The target is the energy transducer TonB from Moraxella atlantae.

Target sequence: MAQNNESIKFGNGDAAWKTKPNLNFSGNLARIIEVQNLSNMKVQLHVNDKGKINSVMITRSSGNAQVDSAVSQRLRSAKLKPFIRNGVAVSGIGNLTIQLH

Starting nanobody, numbered sequentially along the chain: QVQLVESGGGLVQAEGSLRLSCLVSGDIFGLASLGWYRQAPGKQREFVARISIVGKTFYADSVRGRFTISKDNSKKTLYLQMGSLQPEDTAVYYCRLNLDSVYWGQGTQVTVSS

Here is the predicted structure of the unmutated complex.
């Protein structure tokens, strides 16, 4: 049974990571994050009924394109456990604020 | 489900010290921005300190040099070491987490007597 986009909440226990995103950066990205006054980055995750993150849409840039790309790539490499609603695995959309500064 | 549980508050004499802890339940600690706010009776809740996901710290001017925020990712715990406490520091102290929404703890009372 297909459902429309469910709102997925990380803080309320709707979501659990199967593979956590690694947002620990090194090298040049770590230096950029250290020295630049980055904005809160906001992203929208589109997650299928198997917990796969099909896309990461940036809804607010950090202000640095390399950081935006790196965070997005790390999020796409993560996986969630399938979301269950009324006994059925569903797809959904989750929003995150990523505060690097 | 994320829960934020503060502890370590209490009654302390002026110039004393306290260490507040905030235990964060859930699988989100390393992804979230964490901070401390406080609210004295009859006043608005005010910023005290925060720590970014990469460990950068920020302090209100009123506490800079006296308070130290830190976190231990392995224990999923945020700390506030408060030194040189004054009666003006008397407040309920709240742990704050920002991720997909803003989450607050229940607060812990700090009372500084003269």
């Amino acid at each position: 049974m297909a459902q429309n986009n469910e709102s997925i909440k990380f803080g309320n226990g709707d979501a659990a990571w199967k593979t956590k995103p690694n947002l620990n950066f090194s090298g040049n990205l770590a230096r950029i994050i250290e020295v630049q006054n980055l904005s809160n980055m906001k992203v929208q995750l589109h997650v299928n009924d198997k917990g796969k993150i099909n896309s990461v849409m940036i809804t607010r840039s950090s202000g640095n394109a390399q950081v935006d790309s790196a965070v997005s790539q790390r999020l796409r490499s993560a996986k969630l456990k399938p979301f269950i609603r009324n006994g059925v695995a569903v797809s959904g959309i989750g929003n995150l604020t990523i505060q690097l500064h | 489900q994320v829960q934020l549980v503060e502890s370590g508050g209490g009654l302390v004499q002026a110039e004393g010290s306290l260490r507040l802890s905030c235990l964060v339940s859930g699988d989100i600690f390393g992804l979230a921005s964490l901070g401390w706010y406080r609210q004295a009776p009859g006043k608005q809740r005010e910023f005290v300190a925060r720590i970014s996901i990469v460990g950068k710290t920020f302090y209100a001017d009123s506490v800079r040099g006296r308070f130290t925020i830190s976190k231990d990712n392995s224990k999923k715990t945020l700390y506030l070491q408060m030194g040189s406490l004054q009666p003006e520091d008397t407040a309920v102290y709240y742990c704050r987490l920002n991720l997909d929404s803003v989450y607050w703890g229940q607060g812990t009372q700090v009372t500084v007597s003269s």

All structures and binding outcomes here are computed predictions, untested by experiment.

Problem: How does the binder substitution L99P, in CDR3, compare with the starting design?

Solution: Predicted affinity is lower, and the design cannot be placed reliably on the target. Binder L99 rests against target L96 and hydrogen-bonds through its backbone to target T97. Proline lacks a backbone NH and restricts the chain's shape, which probably disrupts this pairing. The starting design remains the current lead.

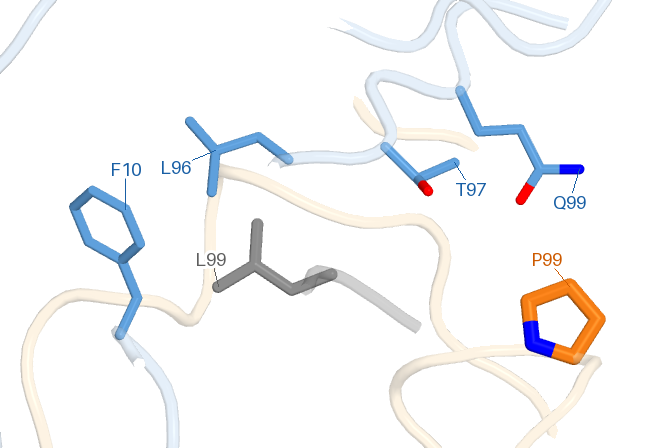
L99P is overlaid on the earlier pose near target L96 and T97, with the old side chain gray, the new one orange and target residues blue. Each close-up shows one of several predicted models, with close polar atoms joined by dashes; some don't hold up in repeat predictions, and the text doesn't count them.

Problem: What does S33V, in CDR1, do to the current lead?

Solution: Predicted affinity decreases, and the binding geometry becomes uncertain. Binder S33 touches and hydrogen-bonds to target Q99. Valine replaces the hydroxyl with a branched, nonpolar group, probably a poor partner for glutamine. The lead is unchanged.

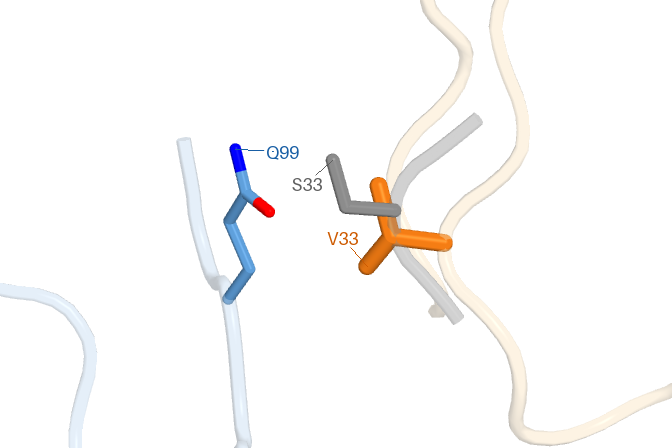
S33V is shown beside target Q99.

Problem: What happens with L31W in CDR1 and S52R in CDR2?

Solution: The pair has lower predicted affinity and is set aside. Binder L31 nestles against target W17, P21 and L23, while binder S52 only brushes target Q99, L100 and H101. Both replacements are bulkier and could crowd the interface, but no dependable pose emerges to show this.

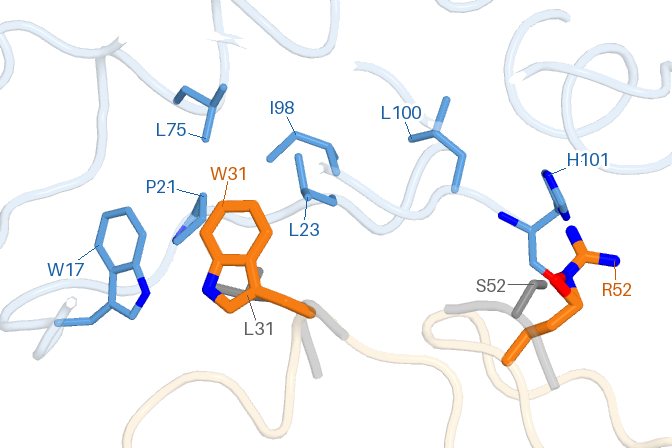
L31W and S52R appear with target W17, P21, L23, L100 and H101.

Problem: How do R50S and S52Y, both in CDR2, affect the current lead?

Solution: Predicted affinity is lower, so neither is kept. Binder R50 and S52 both graze target Q99 and H101, and the new design has no trustworthy placement. Such light contacts explain little, although tyrosine may need more room than position 52 offers.

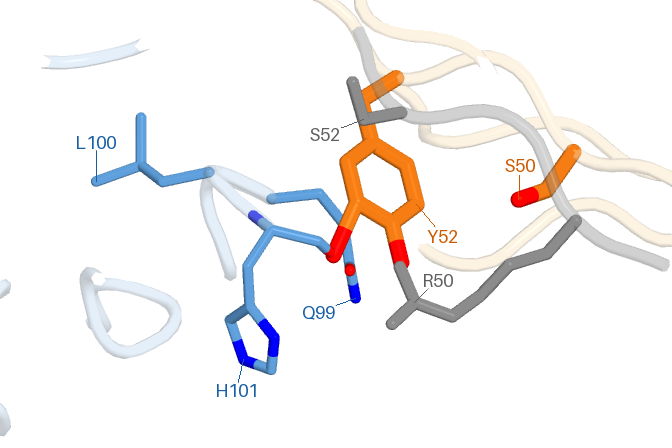
R50S and S52Y are shown near target Q99, L100 and H101.

Problem: What follows from R50D in CDR2 with Y103Q in CDR3?

Solution: Predicted affinity decreases, leaving the lead in place and the new pose unresolved. R50D reverses a charge near target Q99 and H101, while Y103Q removes an aromatic ring that lies against target G11. Glycine exposes its backbone to such flat neighbors, but either substitution could be responsible.

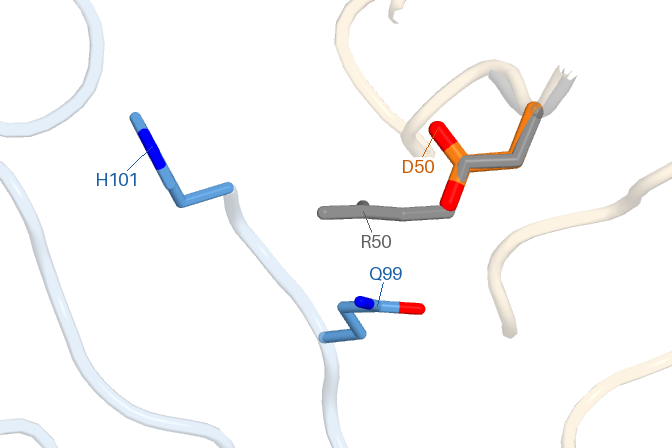
R50D is overlaid on the earlier pose beside target Q99 and H101.

Problem: How does the CDR1 pair D27N and L31K fare?

Solution: This design has lower predicted affinity and is dropped. Binder D27 touches target W17 and forms a salt bridge with target K20, which neutral asparagine cannot reproduce. L31K puts a positive charge at the nonpolar patch of target W17, P21 and L23. Both are plausible costs, though the new pose is too uncertain to inspect.

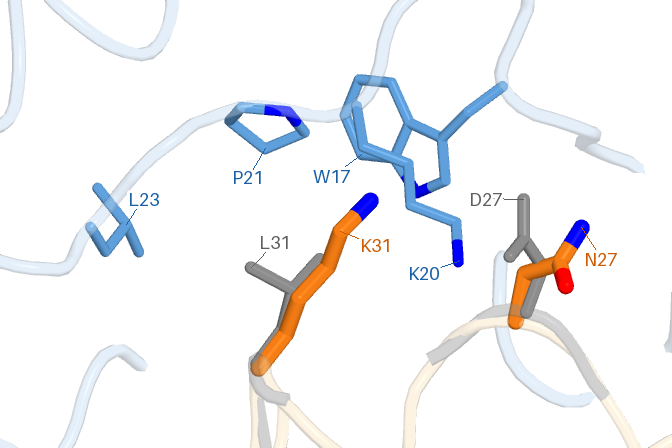
D27N and L31K are laid onto the earlier pose with target W17, K20, P21 and L23.

Problem: What is the effect of K56L in CDR2 with L99R in CDR3?

Solution: Predicted affinity is lower, with no convincing pose, and the lead stands. Binder K56 hydrogen-bonds to the backbone of target E34, something a leucine side chain cannot do. L99R brings a long, charged group to the contact with target L96. Their separate effects are unknown.

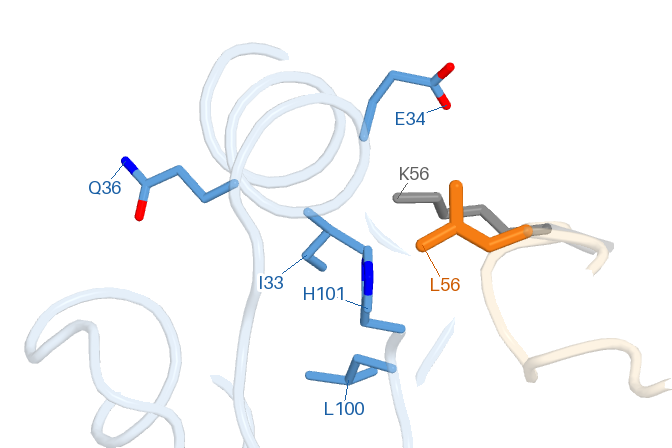
K56L is overlaid on the earlier pose near target I33, E34 and Q36.

Problem: What do L31V in CDR1 and D100S in CDR3 do together?

Solution: Predicted affinity decreases, and both are discarded. Valine stays nonpolar but has less reach toward target W17, P21 and L23. Binder D100 accepts hydrogen bonds from the backbone of target F10 and G11, which the shorter serine may miss. These remain inferences because the design's placement is unreliable.

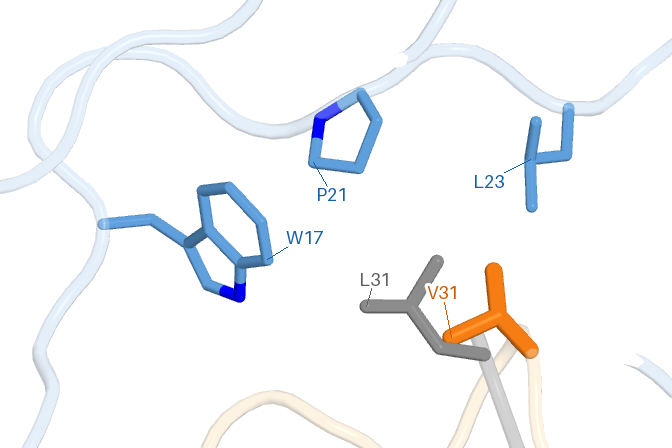
L31V is laid onto the earlier pose beside target W17, P21 and L23.

Problem: How does D100S fare when paired with its CDR3 neighbor L99Q?

Solution: Here too predicted affinity is lower, and the lead is retained. The pair alters the binder residues that meet target L96 and T97 and the backbone of target F10 and G11, leaving the pose in doubt. D100S is shared with the previous design, which makes it a suspect without isolating it.

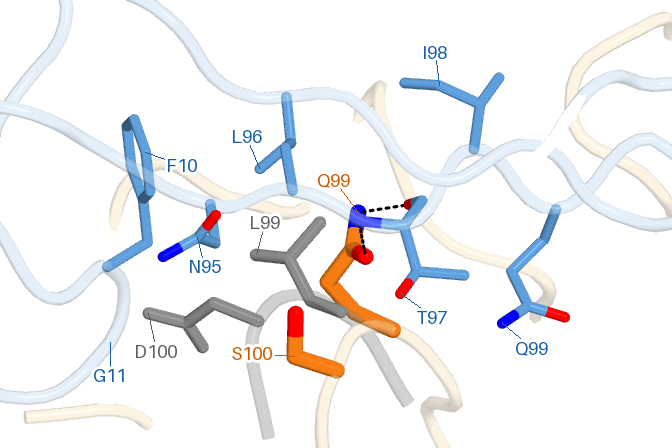
L99Q and D100S appear with target F10, G11, L96 and T97.

Problem: What happens with the CDR2 substitutions R50T and S52K?

Solution: The result is lower predicted affinity, so the lead stays. The original residues make only glancing contact around target Q99 and H101, and the new design has no credible pose. Position 52 again receives a larger side chain, but R50 is also replaced, so crowding is only one possibility.

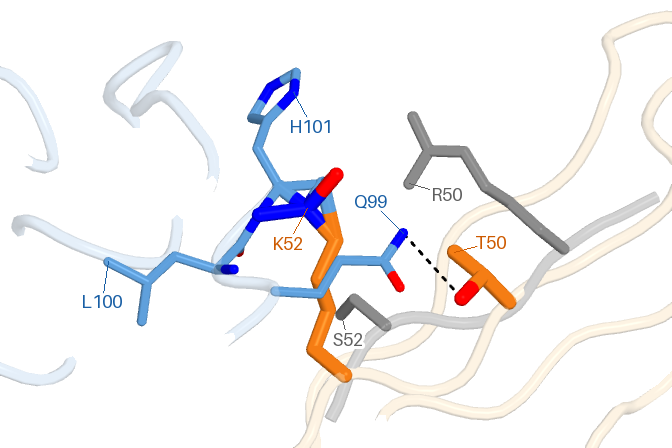
R50T and S52K are shown with target Q99, L100 and H101.

Problem: How do V54T in CDR2 and Y103L in CDR3 compare with the current lead?

Solution: Predicted affinity decreases, and neither is carried forward. Threonine resembles valine in shape but adds a hydroxyl where binder V54 meets the nonpolar target I33. Leucine lacks the flat ring that binder Y103 presents to target G11. With the pose undetermined, either mismatch could matter.

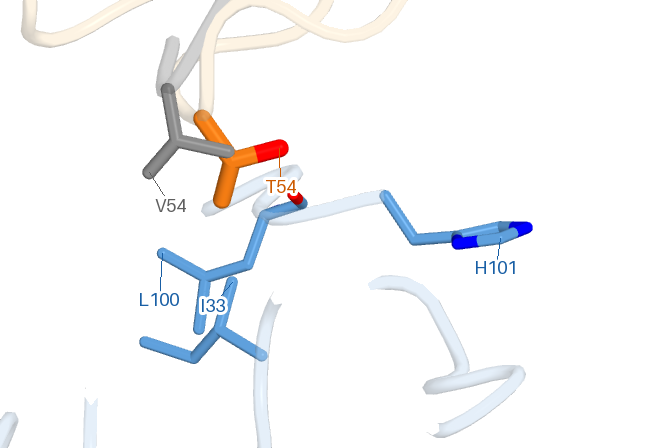
V54T is overlaid on the earlier pose near target I33, L100 and H101.

Problem: What does A32S, in CDR1, do?

Solution: Predicted affinity is much higher, and this design becomes the current lead. Binder A32 has no consistent target contact, whereas S32 hydrogen-bonds to the backbone of target T97 and Q99. A small hydroxyl probably suits this spot because it satisfies backbone groups while adding little bulk.

Nearby contacts rearrange too. Binder V2 reaches target F10, and binder F29 and L31 engage target K20. The hydrogen bonds from binder S33 and I53 to target Q99 disappear, as does part of the bonding between binder L99 and target T97.

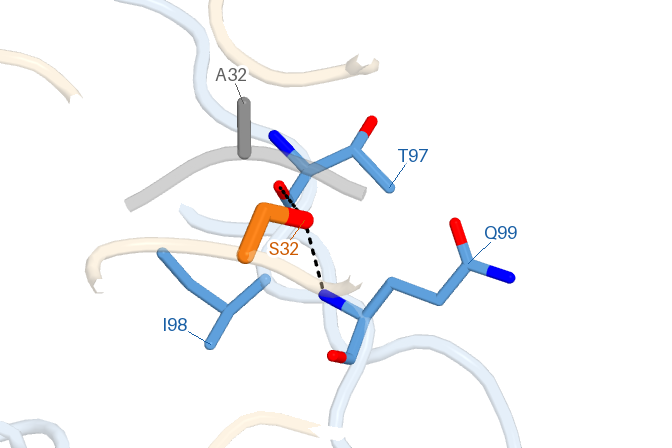
A32S is shown beside target T97, I98 and Q99.

Problem: What is the effect of R96L, in CDR3, on the current lead?

Solution: Predicted affinity decreases sharply, so R96 is kept. Binder R96 only skims target Q99, and leucine makes no lasting contact, which hardly explains so large a change. Elsewhere, binder S33 and I53 regain bonds to target Q99, but binder D27 loses target W17 and binder V2 loses target F10. The arginine may help hold the binding loops in shape.

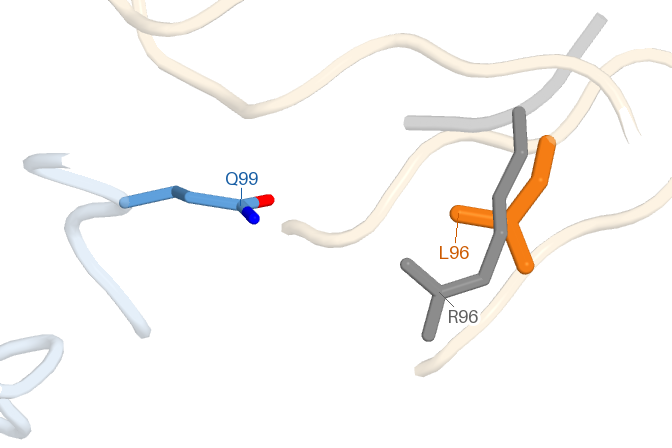
R96L appears near target Q99.

Problem: What follows from I53A in CDR2 with L99H in CDR3?

Solution: Predicted affinity increases, and both substitutions join the lead. Binder A53 gives up the isoleucine's contact with target L100 but forms a backbone-to-backbone hydrogen bond with target Q99. Binder H99 leaves target L96, lies against target T97 and bonds to its backbone, while its own backbone bonds to target Q99.

The pose shifts, bringing binder L31 to target L96. Binder D27 gains contacts with target A16 and the W17 backbone while losing its salt bridge to target K20. A better fit along the target's strand may explain the gain, but neither substitution can be credited alone.

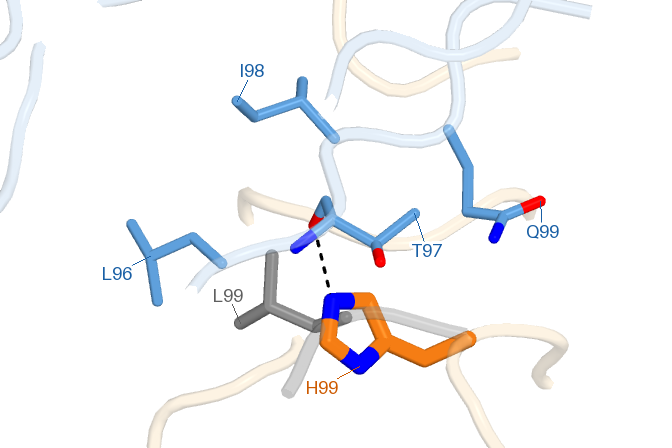
L99H is shown with target L96, T97, I98 and Q99.

Problem: How does F58L, in CDR2, affect the current lead?

Solution: Predicted affinity is essentially unchanged, and the lead keeps F58. The phenylalanine's contact with target H101 disappears with leucine, but binder S33 bonds to that histidine's backbone and binder S52 settles against it. These new contacts may compensate for the missing ring.

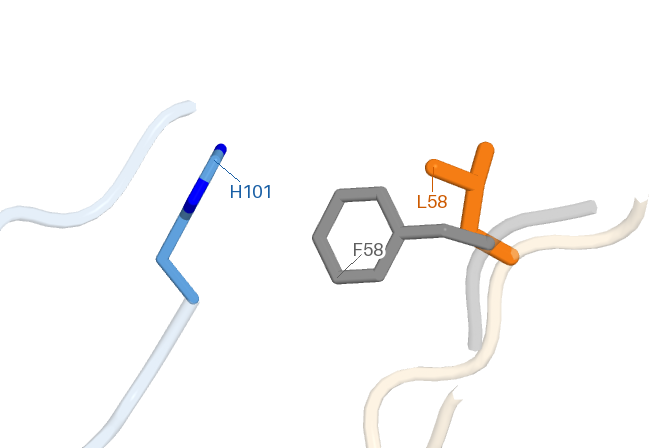
F58L appears beside target H101.

Problem: What happens with S52E alone, in CDR2?

Solution: Predicted affinity is much lower, and the lead stands. Binder S52 now sits against target L100, and glutamate leaves the design without a reliable pose. A larger, charged group probably fits poorly beside that leucine. A need for a small residue would also fit the earlier arginine, tyrosine and lysine designs.

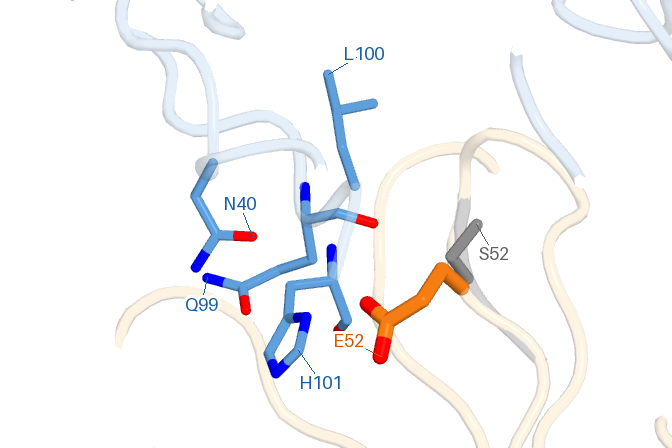
S52E is overlaid on the earlier pose near target Q99, L100 and H101.

Problem: What does K56S, in CDR2, do to the current lead?

Solution: Predicted affinity decreases greatly, so K56 stays. The binder's lysine stretches across target I33 and E34 and hydrogen-bonds to the backbone of target Q36, whereas serine merely grazes I33. Added contacts with target H101 do not make up the difference. Length and a hydrogen-bonding tip both seem useful, consistent with the earlier design containing K56L.

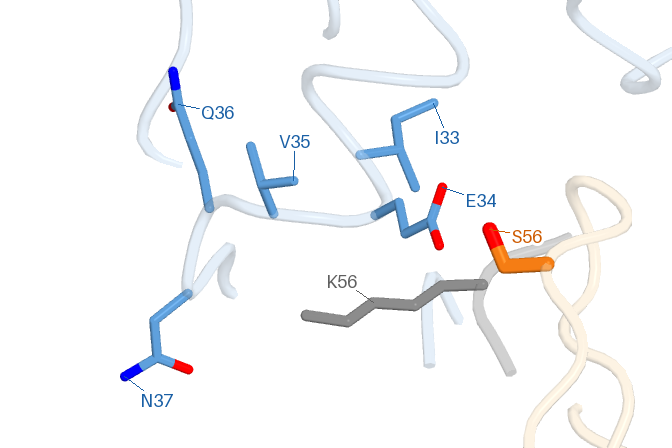
K56S is shown with target I33, E34 and Q36.

Problem: How do G30D in CDR1 and H99S in CDR3 fare together?

Solution: Predicted affinity is higher, and this design takes the lead. Binder G30 has only a faint contact with target L23, while D30 lies against target K20 and P21 and forms a salt bridge with K20. Binder S99 loses the histidine's contacts with target T97 but keeps the backbone bond to target Q99. Binder D27 and L31 also reach target F10. Restoring an acidic partner for K20 is a plausible benefit, although the pair's effects cannot be separated.

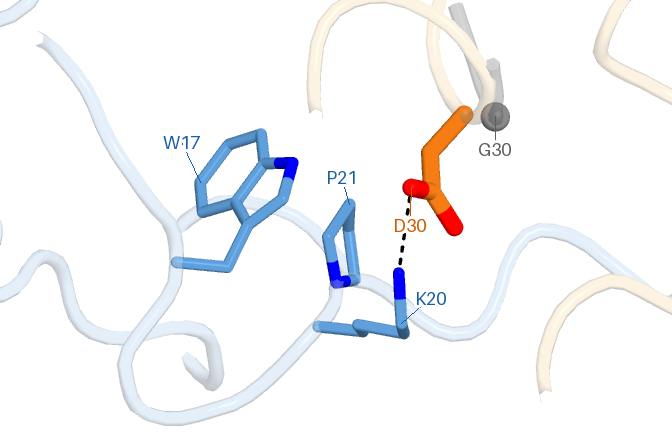
G30D appears with target W17, K20 and P21.

The best design overall carries G30D, A32S, I53A and L99S, with a confidently modelled interface and much higher predicted affinity than the start.

Its sequence is: QVQLVESGGGLVQAEGSLRLSCLVSGDIFDLSSLGWYRQAPGKQREFVARISAVGKTFYADSVRGRFTISKDNSKKTLYLQMGSLQPEDTAVYYCRLNSDSVYWGQGTQVTVSS

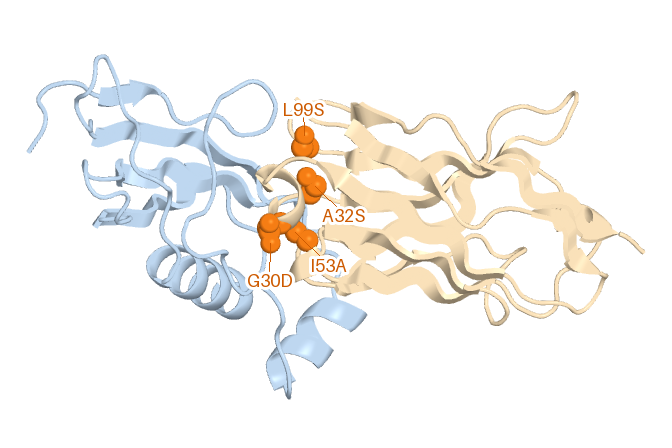
The final complex shows the target in pale blue, the binder in pale orange and the side chains that differ from the start as orange spheres.

The predictions favor a binder that fits closely along target T97 to H101, with backbone hydrogen bonds to target Q99 from binder positions 31, 53 and 99. Small residues suit this region: serine at binder 32, 33 and 52, and, with support only from paired substitutions, alanine at 53 and serine at 99. S32 gives the clearest gain, although its original hydrogen bonds are not evident in the final model.

Around that stretch, the models favor nonpolar binder residues: L31 against target F10, W17 and L96, and V54 against target F25, I33 and L100. They also favor an acid at binder 30 facing target K20, lysine at binder 56 reaching target E34 and Q36, and arginine at binder 96 despite its scant direct contact. Binder 58 tolerates phenylalanine or leucine. The predictions argue against proline at binder 99, valine at 33, large or charged residues at 52, serine at 56 and leucine at 96.